Researcher: The site on this bacterial DUF86 domain-containing protein mixes greasy helical surfaces with charged side chains. How does a minibinder cover the first while accommodating the second?

The target sequence is: MSRHARARLNDITLACDAISRYVDRADSNDEIVFDAIRLRLLEIGEAVKDLGPEMFSTEPGVPWREIARMRDHLAHRYFDTAHAVVNATARDDIPLLAAATERLLAGIDEN

The starting binder is: DDDDDEEDEEILEELERIEEILEEIREKVEEQMERRGASPDLRALFIILSFFLSFVRRMIAYVRRKLQ

The two are predicted to dock like this:
């Protein structure tokens, strides 16, 4: 895994940590908090898009173009969605993503 | 109201197509991990795909409920 891939994984971890702090501090109906969570989800999507070319150049069987197109579709529609979905993602899915990303980063540091 | 339902049906069809693509891609990533070993890059991709798949499935459930 390259230094660029590590940087993008760090970006995802930092965004996840920020989302967790927003969820802990605020009422789920706070519009400023919702917008902050949505912005961080967009940042995660951009980091994933930047990972794609590097990760897939060494894995020719993985369909990078479909992944990139799909990320663009999700970014266009995903973050304009209902508060309930965004909040559920922030509360339930983000901690799992953060933990998994941290494990990957820790494995890289040990090698 | 009818326009909203038609738009929601179009969104649902797009989401269902996205779900199918994500499932196919994740299956291919799993196949590569079995064949070539689970490199950190492949493991990261599998986790990221699983995250997006979870989000898309939540969206599908939400839109389906809204249409009913």
């Amino acid at each position: 895994m390259s230094r660029h891939a590590r940087a993008r994984l760090n970006d995802i971890t930092l965004a996840c940590d920020a989302i967790s702090r927003y969820v802990d501090r605020a009422d789920s109906n706070d519009e400023i908090v919702f917008d902050a969570i949505r912005l961080r989800l967009l940042e995660i999507g951009e980091a994933v898009k930047d990972l794609g070319p590097e990760m897939f150049s060494t894995e020719p069987g993985v369909p990078w173009r479909e992944i990139a197109r799909m990320r663009d579709h999700l970014a266009h529609r995903y973050f304009d969605t209902a508060h309930a979905v965004v909040n559920a993602t922030a509360r339930d899915d983000i901690p799992l993503l953060a933990a998994a990303t941290e494990r990957l980063l820790a494995g890289i540091d040990e090698n | 109201d009818d326009d909203d339902d038609e738009e929601d049906e179009e969104i649902l069809e797009e989401l269902e197509r996205i779900e199918e693509i994500l499932e196919e891609i994740r299956e291919k990533v799993e196949e590569q991990m079995e064949r070539r070993g689970a490199s950190p890059d492949l493991r990261a991709l599998f986790i990221i795909l699983s995250f997006f798949l979870s989000f898309v499935r939540r969206m599908i459930a939400y839109v389906r409920r809204k249409l009913q």

Modeller: Its two helices lie against the target, the second making most of the contacts. All structures and outcomes here are computed rather than measured, with each effect judged by comparing predicted interfaces. Mutations are always in the binder, and each trial is compared with the parent, the best design so far.

Researcher: Take Leu22Asn+Phe51Trp. Leu22 rests on target Met70, and Phe51 on target Thr89, Asp93, Ile94 and Leu97.

Modeller: It scores below the parent, and the model cannot place it reliably. Asparagine may be too polar beside methionine, or tryptophan too bulky.

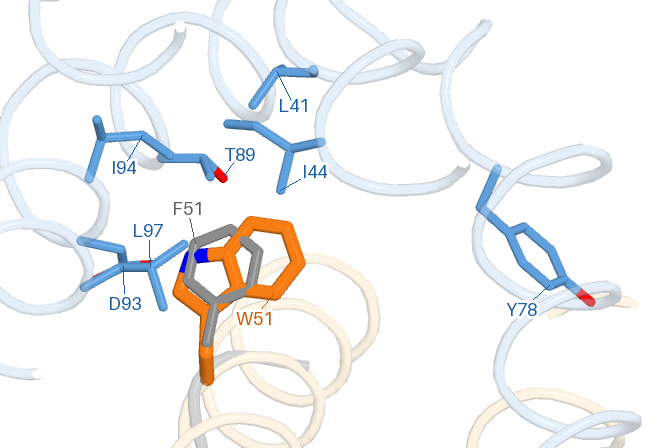
Phe51Trp near target Thr89, Asp93, Ile94 and Leu97, with the old side chain gray, the new one orange and target residues blue. Throughout, dashed lines are the polar contacts of just the one model drawn; the description keeps to bonds found in a majority of the models.

Researcher: What about Pro40Arg+Asp41Ala? Pro40 grazes target Met1 and Leu104, and Asp41 lies against target Met55.

Modeller: The pair scores above the parent and is carried forward. Arg40 reaches target Gly107 and Asn111, while Ala41 keeps the methionine contact. Longer reach may help, as may removing a charge from a greasy spot.

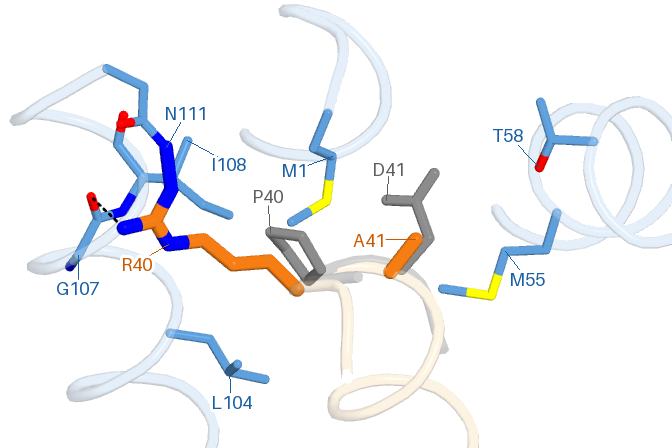
Pro40Arg+Asp41Ala with target Met55, Gly107 and Asn111.

Researcher: In Asp5Arg+Ala44Val, Asp5 has no lasting contact, and Ala44 only brushes target Met55 and Leu104.

Modeller: This is more likely to bind, by the model, and becomes the parent. Val44 packs against target Leu9, Met55 and Leu104, probably filling space that alanine leaves empty. Arg5 makes no stable contact.

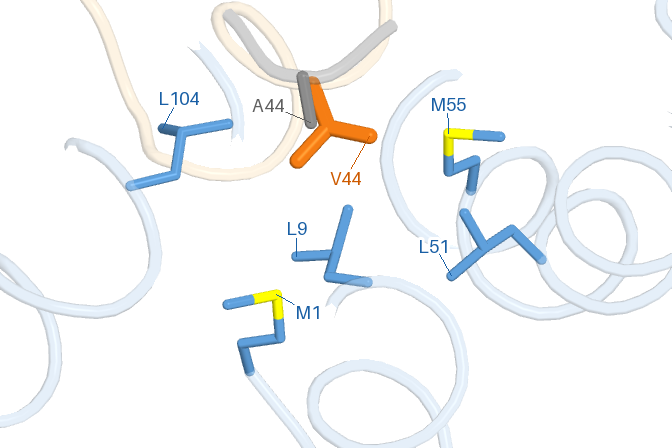
Ala44Val with target Leu9, Met55 and Leu104.

Researcher: And Phe52Asp+Arg58Gly? Phe52 covers target Met70, Arg71 and Leu74. Arg58 touches target Ala88 and pairs with target Asp93.

Modeller: It scores far below the parent. Asp52 forms a salt bridge with target Arg71, but Gly58 merely skims target Val85. The new ion pair apparently cannot repay losing both a ring and the old pair.

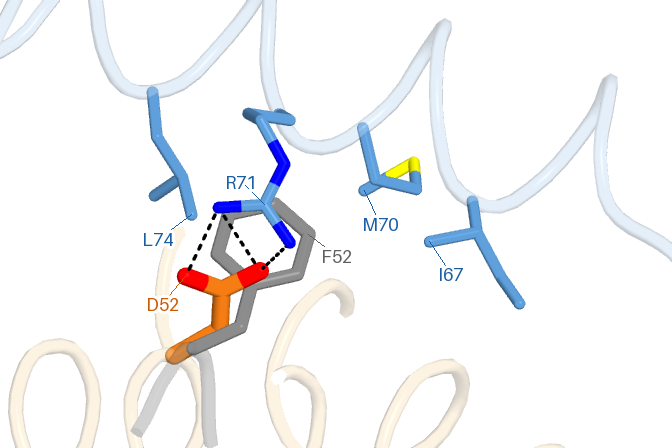
Phe52Asp with target Met70, Arg71 and Leu74.

Researcher: Ile18Val+Ser54His alters a contact with target Met70 and a hydrogen bond to target Asp93, respectively.

Modeller: By the model, binding is much less likely. Both interactions survive, and although binder Ile11 and Leu15 leave target Tyr78, the contacts don't clearly explain so large a drop.

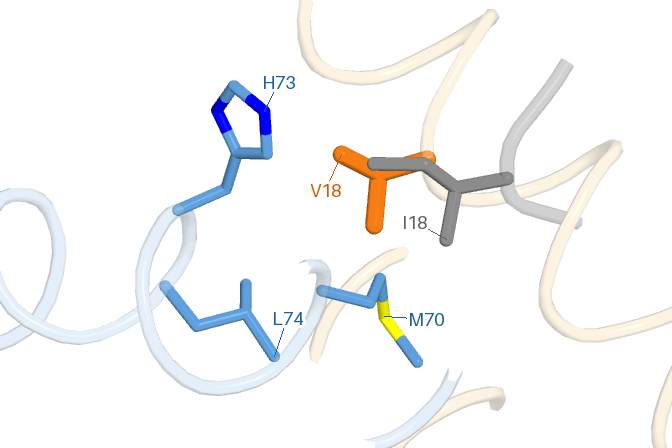
Ile18Val with target Met70, His73 and Leu74.

Researcher: Consider Arg43Lys+Met59Ile+Tyr62Ser. Arg43 meets target Leu104, Met59 target Tyr78 and Val85, and Tyr62 target Ala82 and Val85.

Modeller: The variant falls far below the parent. Lys43 keeps its contact, but Ile59 retains only target Tyr78, and Ser62 hardly reaches its partners. Uncovering target Val85 may be the cost.

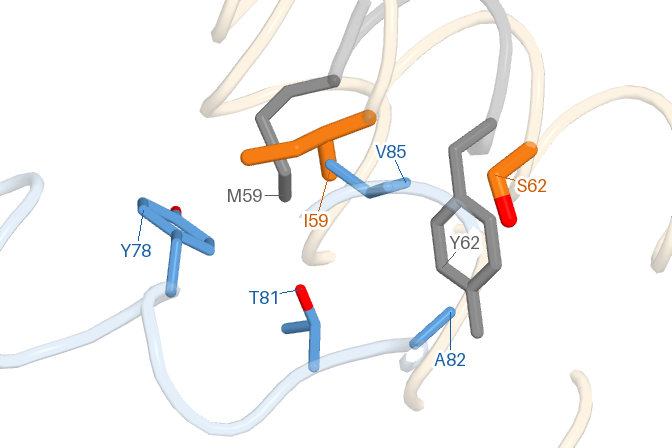
Met59Ile+Tyr62Ser with target Tyr78, Ala82 and Val85.

Researcher: How does Leu49Ala+Arg58Tyr fare? Leu49 sits on target Ile67, and Arg58 has that salt bridge to target Asp93.

Modeller: It scores far below the parent, with no trustworthy pose. Alanine offers less hydrophobic surface and tyrosine lacks the positive charge, so either could be responsible.

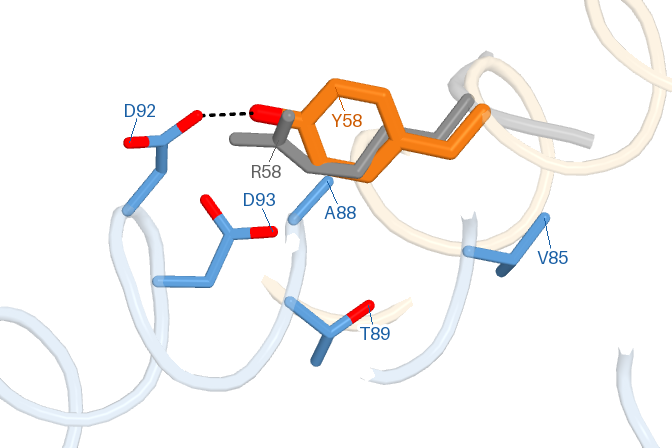
Arg58Tyr with target Ala88, Asp92 and Asp93.

Researcher: In Ile25Glu+Leu42Lys, Ile25 lies on target Pro63 and Ile67, and Leu42 on target Glu59.

Modeller: The model makes this less likely to bind. The binder shifts, and Lys42 pairs with target Glu59, but Glu25 comes near that same acid. Repulsion and lost packing plausibly outweigh the salt bridge.

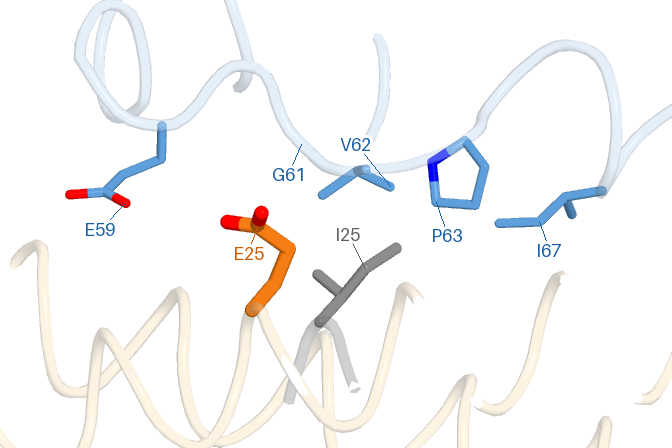
Ile25Glu with target Glu59, Pro63 and Ile67.

Researcher: What of Arg40Pro+Phe51Ile? Arg40 now touches target Ile108, and Phe51 has its four original neighbours.

Modeller: That lands far below the parent. Pro40 touches target Leu104 instead, and Ile51 loses target Thr89 and Ile94. Isoleucine probably cannot span the ring's space, though the restored proline may contribute.

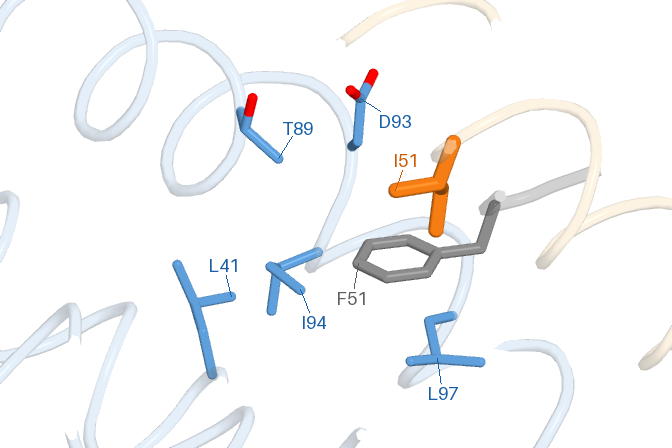
Phe51Ile with target Thr89, Asp93, Ile94 and Leu97.

Researcher: Glu34Arg+Met59Asn changes Glu34, which has no regular partner, and Met59, which contacts target Tyr78 and Val85.

Modeller: It scores about level with the parent, which stays. Arg34 finds no partner, and Asn59 only grazes target Thr81 and Val85. The methionine's packing seems dispensable, shifting suspicion for the earlier triple mutant toward Tyr62Ser.

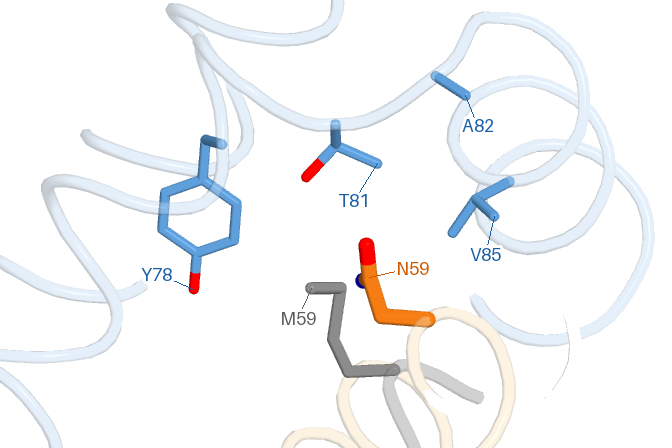
Met59Asn with target Tyr78, Thr81 and Val85.

Researcher: And Gln32Thr+Leu42Tyr? Gln32 makes no sustained contact, while Leu42 leans on target Glu59.

Modeller: This one scores below the parent. Thr32 stays uninvolved, and Tyr42 adds a hydrogen bond to target Glu59, so the contacts leave the decline unexplained.

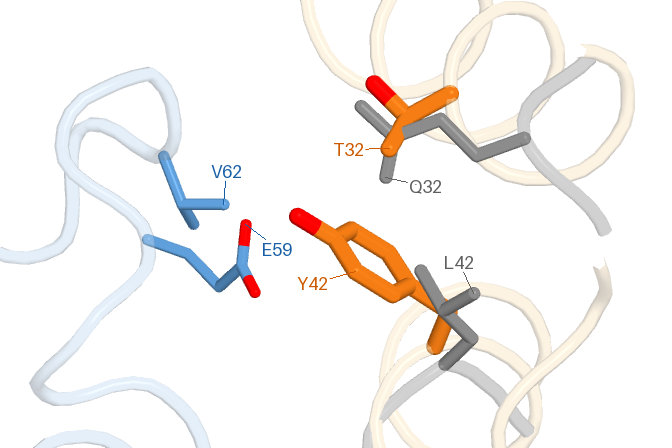
Leu42Tyr+Gln32Thr with target Glu59 and Val62.

Researcher: Take Ile11Glu+Ile25Leu+Met59Asn. Ile11 touches target Tyr78, Ile25 target Pro63 and Ile67, and Met59 target Tyr78 and Val85.

Modeller: Together they score above the parent and replace it. Glu11 forms a salt bridge with target Arg77, Leu25 adds target Glu66 to its contacts, and Asn59 again touches only lightly. Charge pairing and broader packing are both plausible causes.

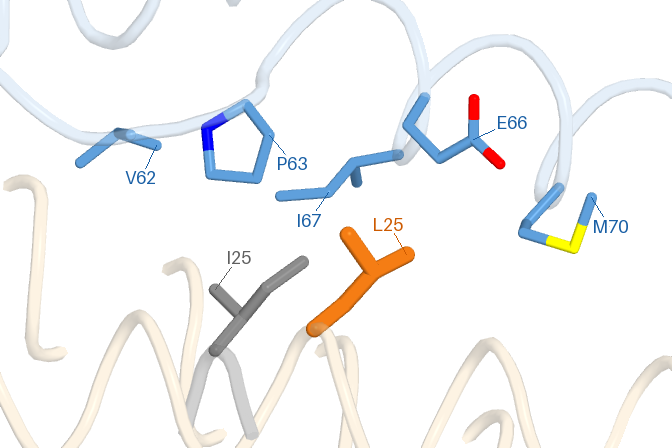
Ile25Leu with target Pro63, Glu66 and Ile67.

Researcher: What about Glu14Arg+Leu45Ile+Ile48Arg? Glu14 pairs with target Arg77, Leu45 nestles among target Phe56, Val62, Trp64 and Ile67, and Ile48 meets target Val48.

Modeller: It is far less likely to bind, by the model, and its placement is uncertain. Arg14 might repel target Arg77, while Arg48 might bury a charge against valine.

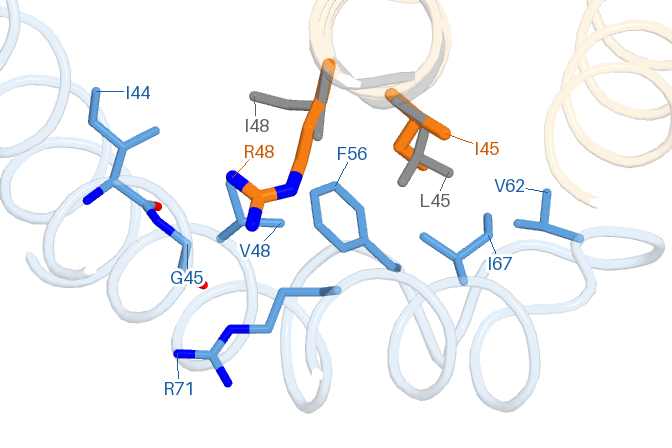
Leu45Ile+Ile48Arg, overlaid on the parent's pose, with target Val48, Phe56, Val62 and Ile67.

Researcher: In Arg36Met+Phe55Thr, Arg36 pairs with target Glu59 and hydrogen-bonds to the backbone of target Pro60. Phe55 spans target Leu74, Tyr78, Thr81, Val85 and Thr89.

Modeller: The score drops far below the parent's. Met36 disengages, and Thr55 keeps only target Tyr78. A small polar side chain probably cannot cover that broad patch, though the lost polar links could also matter.

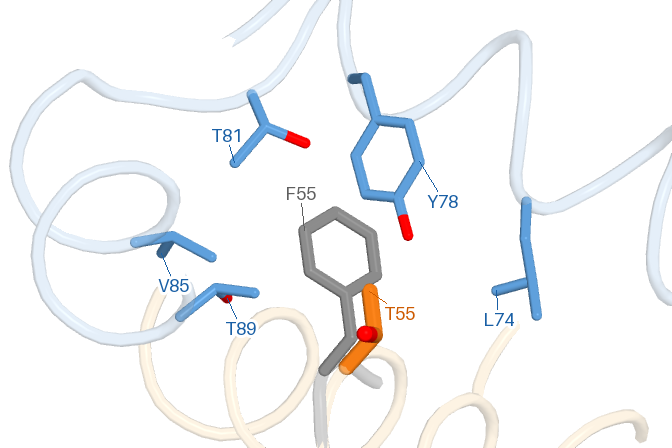
Phe55Thr with target Leu74, Tyr78, Val85 and Thr89.

Researcher: How about Arg43Tyr+Phe51Val? Arg43 rests on target Leu104, and Phe51 now reaches target Leu41 besides its original four.

Modeller: Again the variant scores far below the parent. Tyr43 touches target Ala100, and Val51 retains only target Asp93. As with isoleucine, the pocket looks underfilled.

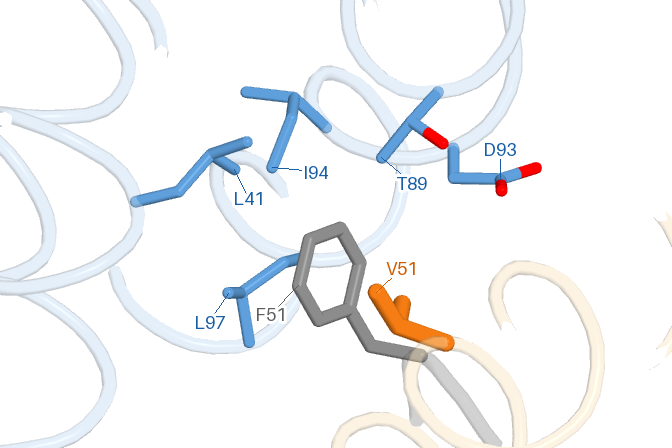
Phe51Val with target Leu41, Asp93, Ile94 and Leu97.

Researcher: Then Val44Ile+Asn59Tyr? Val44 contacts target Leu9, Met55, Phe56 and Leu104, while Asn59 skims target Thr81 and Val85.

Modeller: Binding is less likely, by the model. Tyr59 packs against target Arg77 and Thr81 and hydrogen-bonds to the backbone of target Asp80. Yet Ile44 loses target Phe56, and binder Phe51 leaves target Leu41, so extra bulk may disturb the fit.

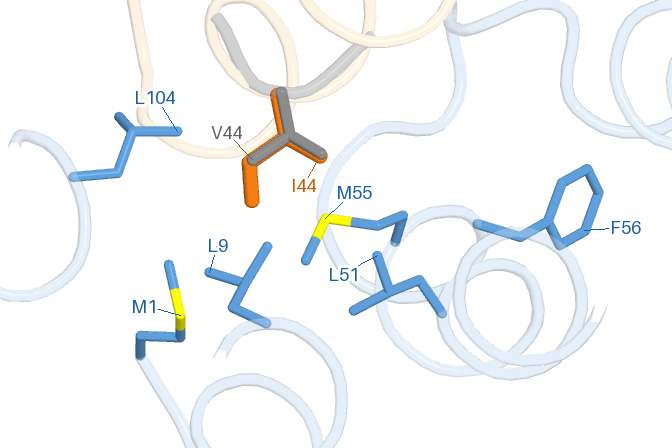
Val44Ile with target Leu9, Met55, Phe56 and Leu104.

Researcher: Leu49Met+Phe51His alters the leucine on target Ile67 and the ring in the pocket by target Ile94 and Leu97.

Modeller: It scores far below the parent and has no dependable pose. Histidine is aromatic but smaller and more polar, which may suit that pocket poorly. The methionine's share is unknown.

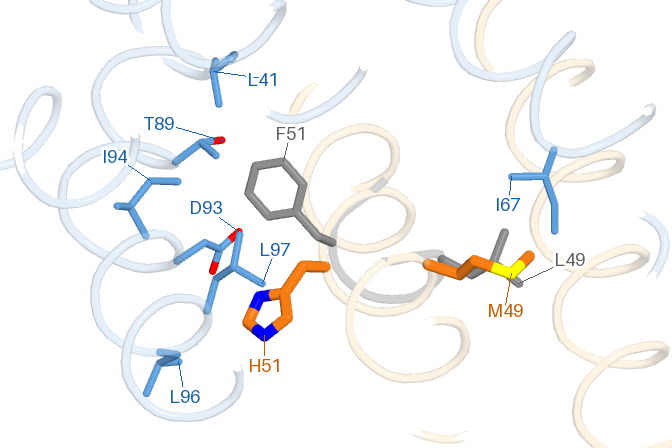
Phe51His+Leu49Met with target Ile67, Ile94 and Leu97.

Researcher: And Ala41Phe+Val44Lys? Ala41 touches target Met55 and Glu59, and Val44 sits among target Leu9, Met55, Phe56 and Leu104.

Modeller: The model finds it much less likely to bind and cannot settle its position. Phenylalanine may crowd the surface, and lysine would bring charge into a hydrophobic hollow.

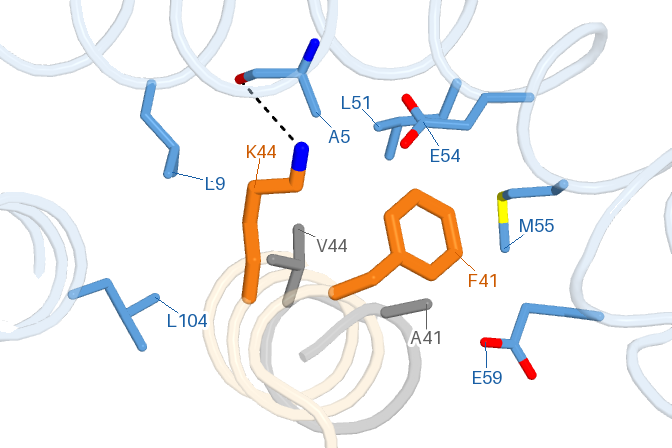
Val44Lys+Ala41Phe with target Leu9, Met55, Glu59 and Leu104.

Researcher: Consider Ile21Glu+Leu45Ala+Ile47Val. Ile21 touches target Glu66 and Met70, Leu45 target Phe56, Val62, Trp64 and Ile67, and Ile47 target Ala100 and Leu104.

Modeller: This scores above the parent and is kept. Glu21 pairs with target Arg69 while still touching target Met70. Ala45 only brushes target Val62 and Ile67, and Val47 keeps target Ala100. The salt bridge may help, or the smaller side chains may ease the fit.

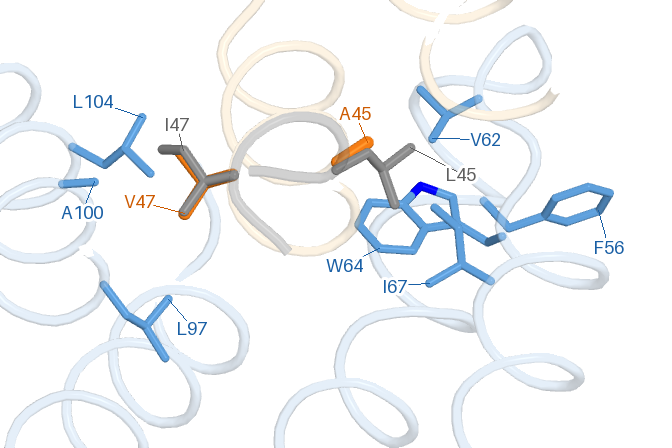
Leu45Ala+Ile47Val with target Val62, Ile67 and Ala100.

Researcher: Which design is best overall?

Modeller: That last one, which scores far above the start and has a confidently predicted interface. It carries Asp5Arg+Ile11Glu+Ile21Glu+Ile25Leu+Pro40Arg+Asp41Ala+Ala44Val+Leu45Ala+Ile47Val+Met59Asn.

Its sequence is: DDDDREEDEEELEELERIEEELEELREKVEEQMERRGASRALRVAFVILSFFLSFVRRNIAYVRRKLQ

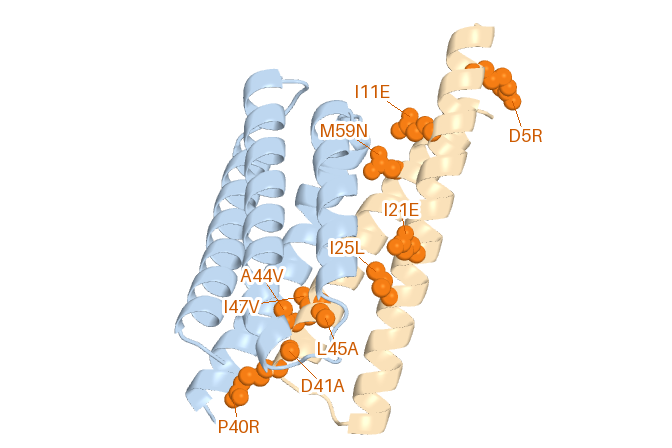
The final complex, with the target pale blue, the binder pale orange and side chains that differ from the start as orange spheres.

Researcher: So what does this target want from a binder?

Modeller: Mutations came in groups, so single-position preferences are inferences. The predictions favor a hydrophobic second helix, with binder Phe51 by target Leu41, Ile94 and Leu97, Phe52 on target Leu74, and Phe55 and Tyr62 around target Val85. They favor aliphatic side chains at binder positions 48 and 49, valine at 44 and alanine at 41, while 45 and 59 tolerate lighter contact.

Around that core, they favor complementary charges: binder Glu11 with target Arg77, Glu21 with target Arg69, and Arg58 with target Asp93. They disfavor replacing the phenylalanines, putting charge on hydrophobic patches, and bringing like charges together. An added hydrogen bond or salt bridge does not by itself make a design score higher.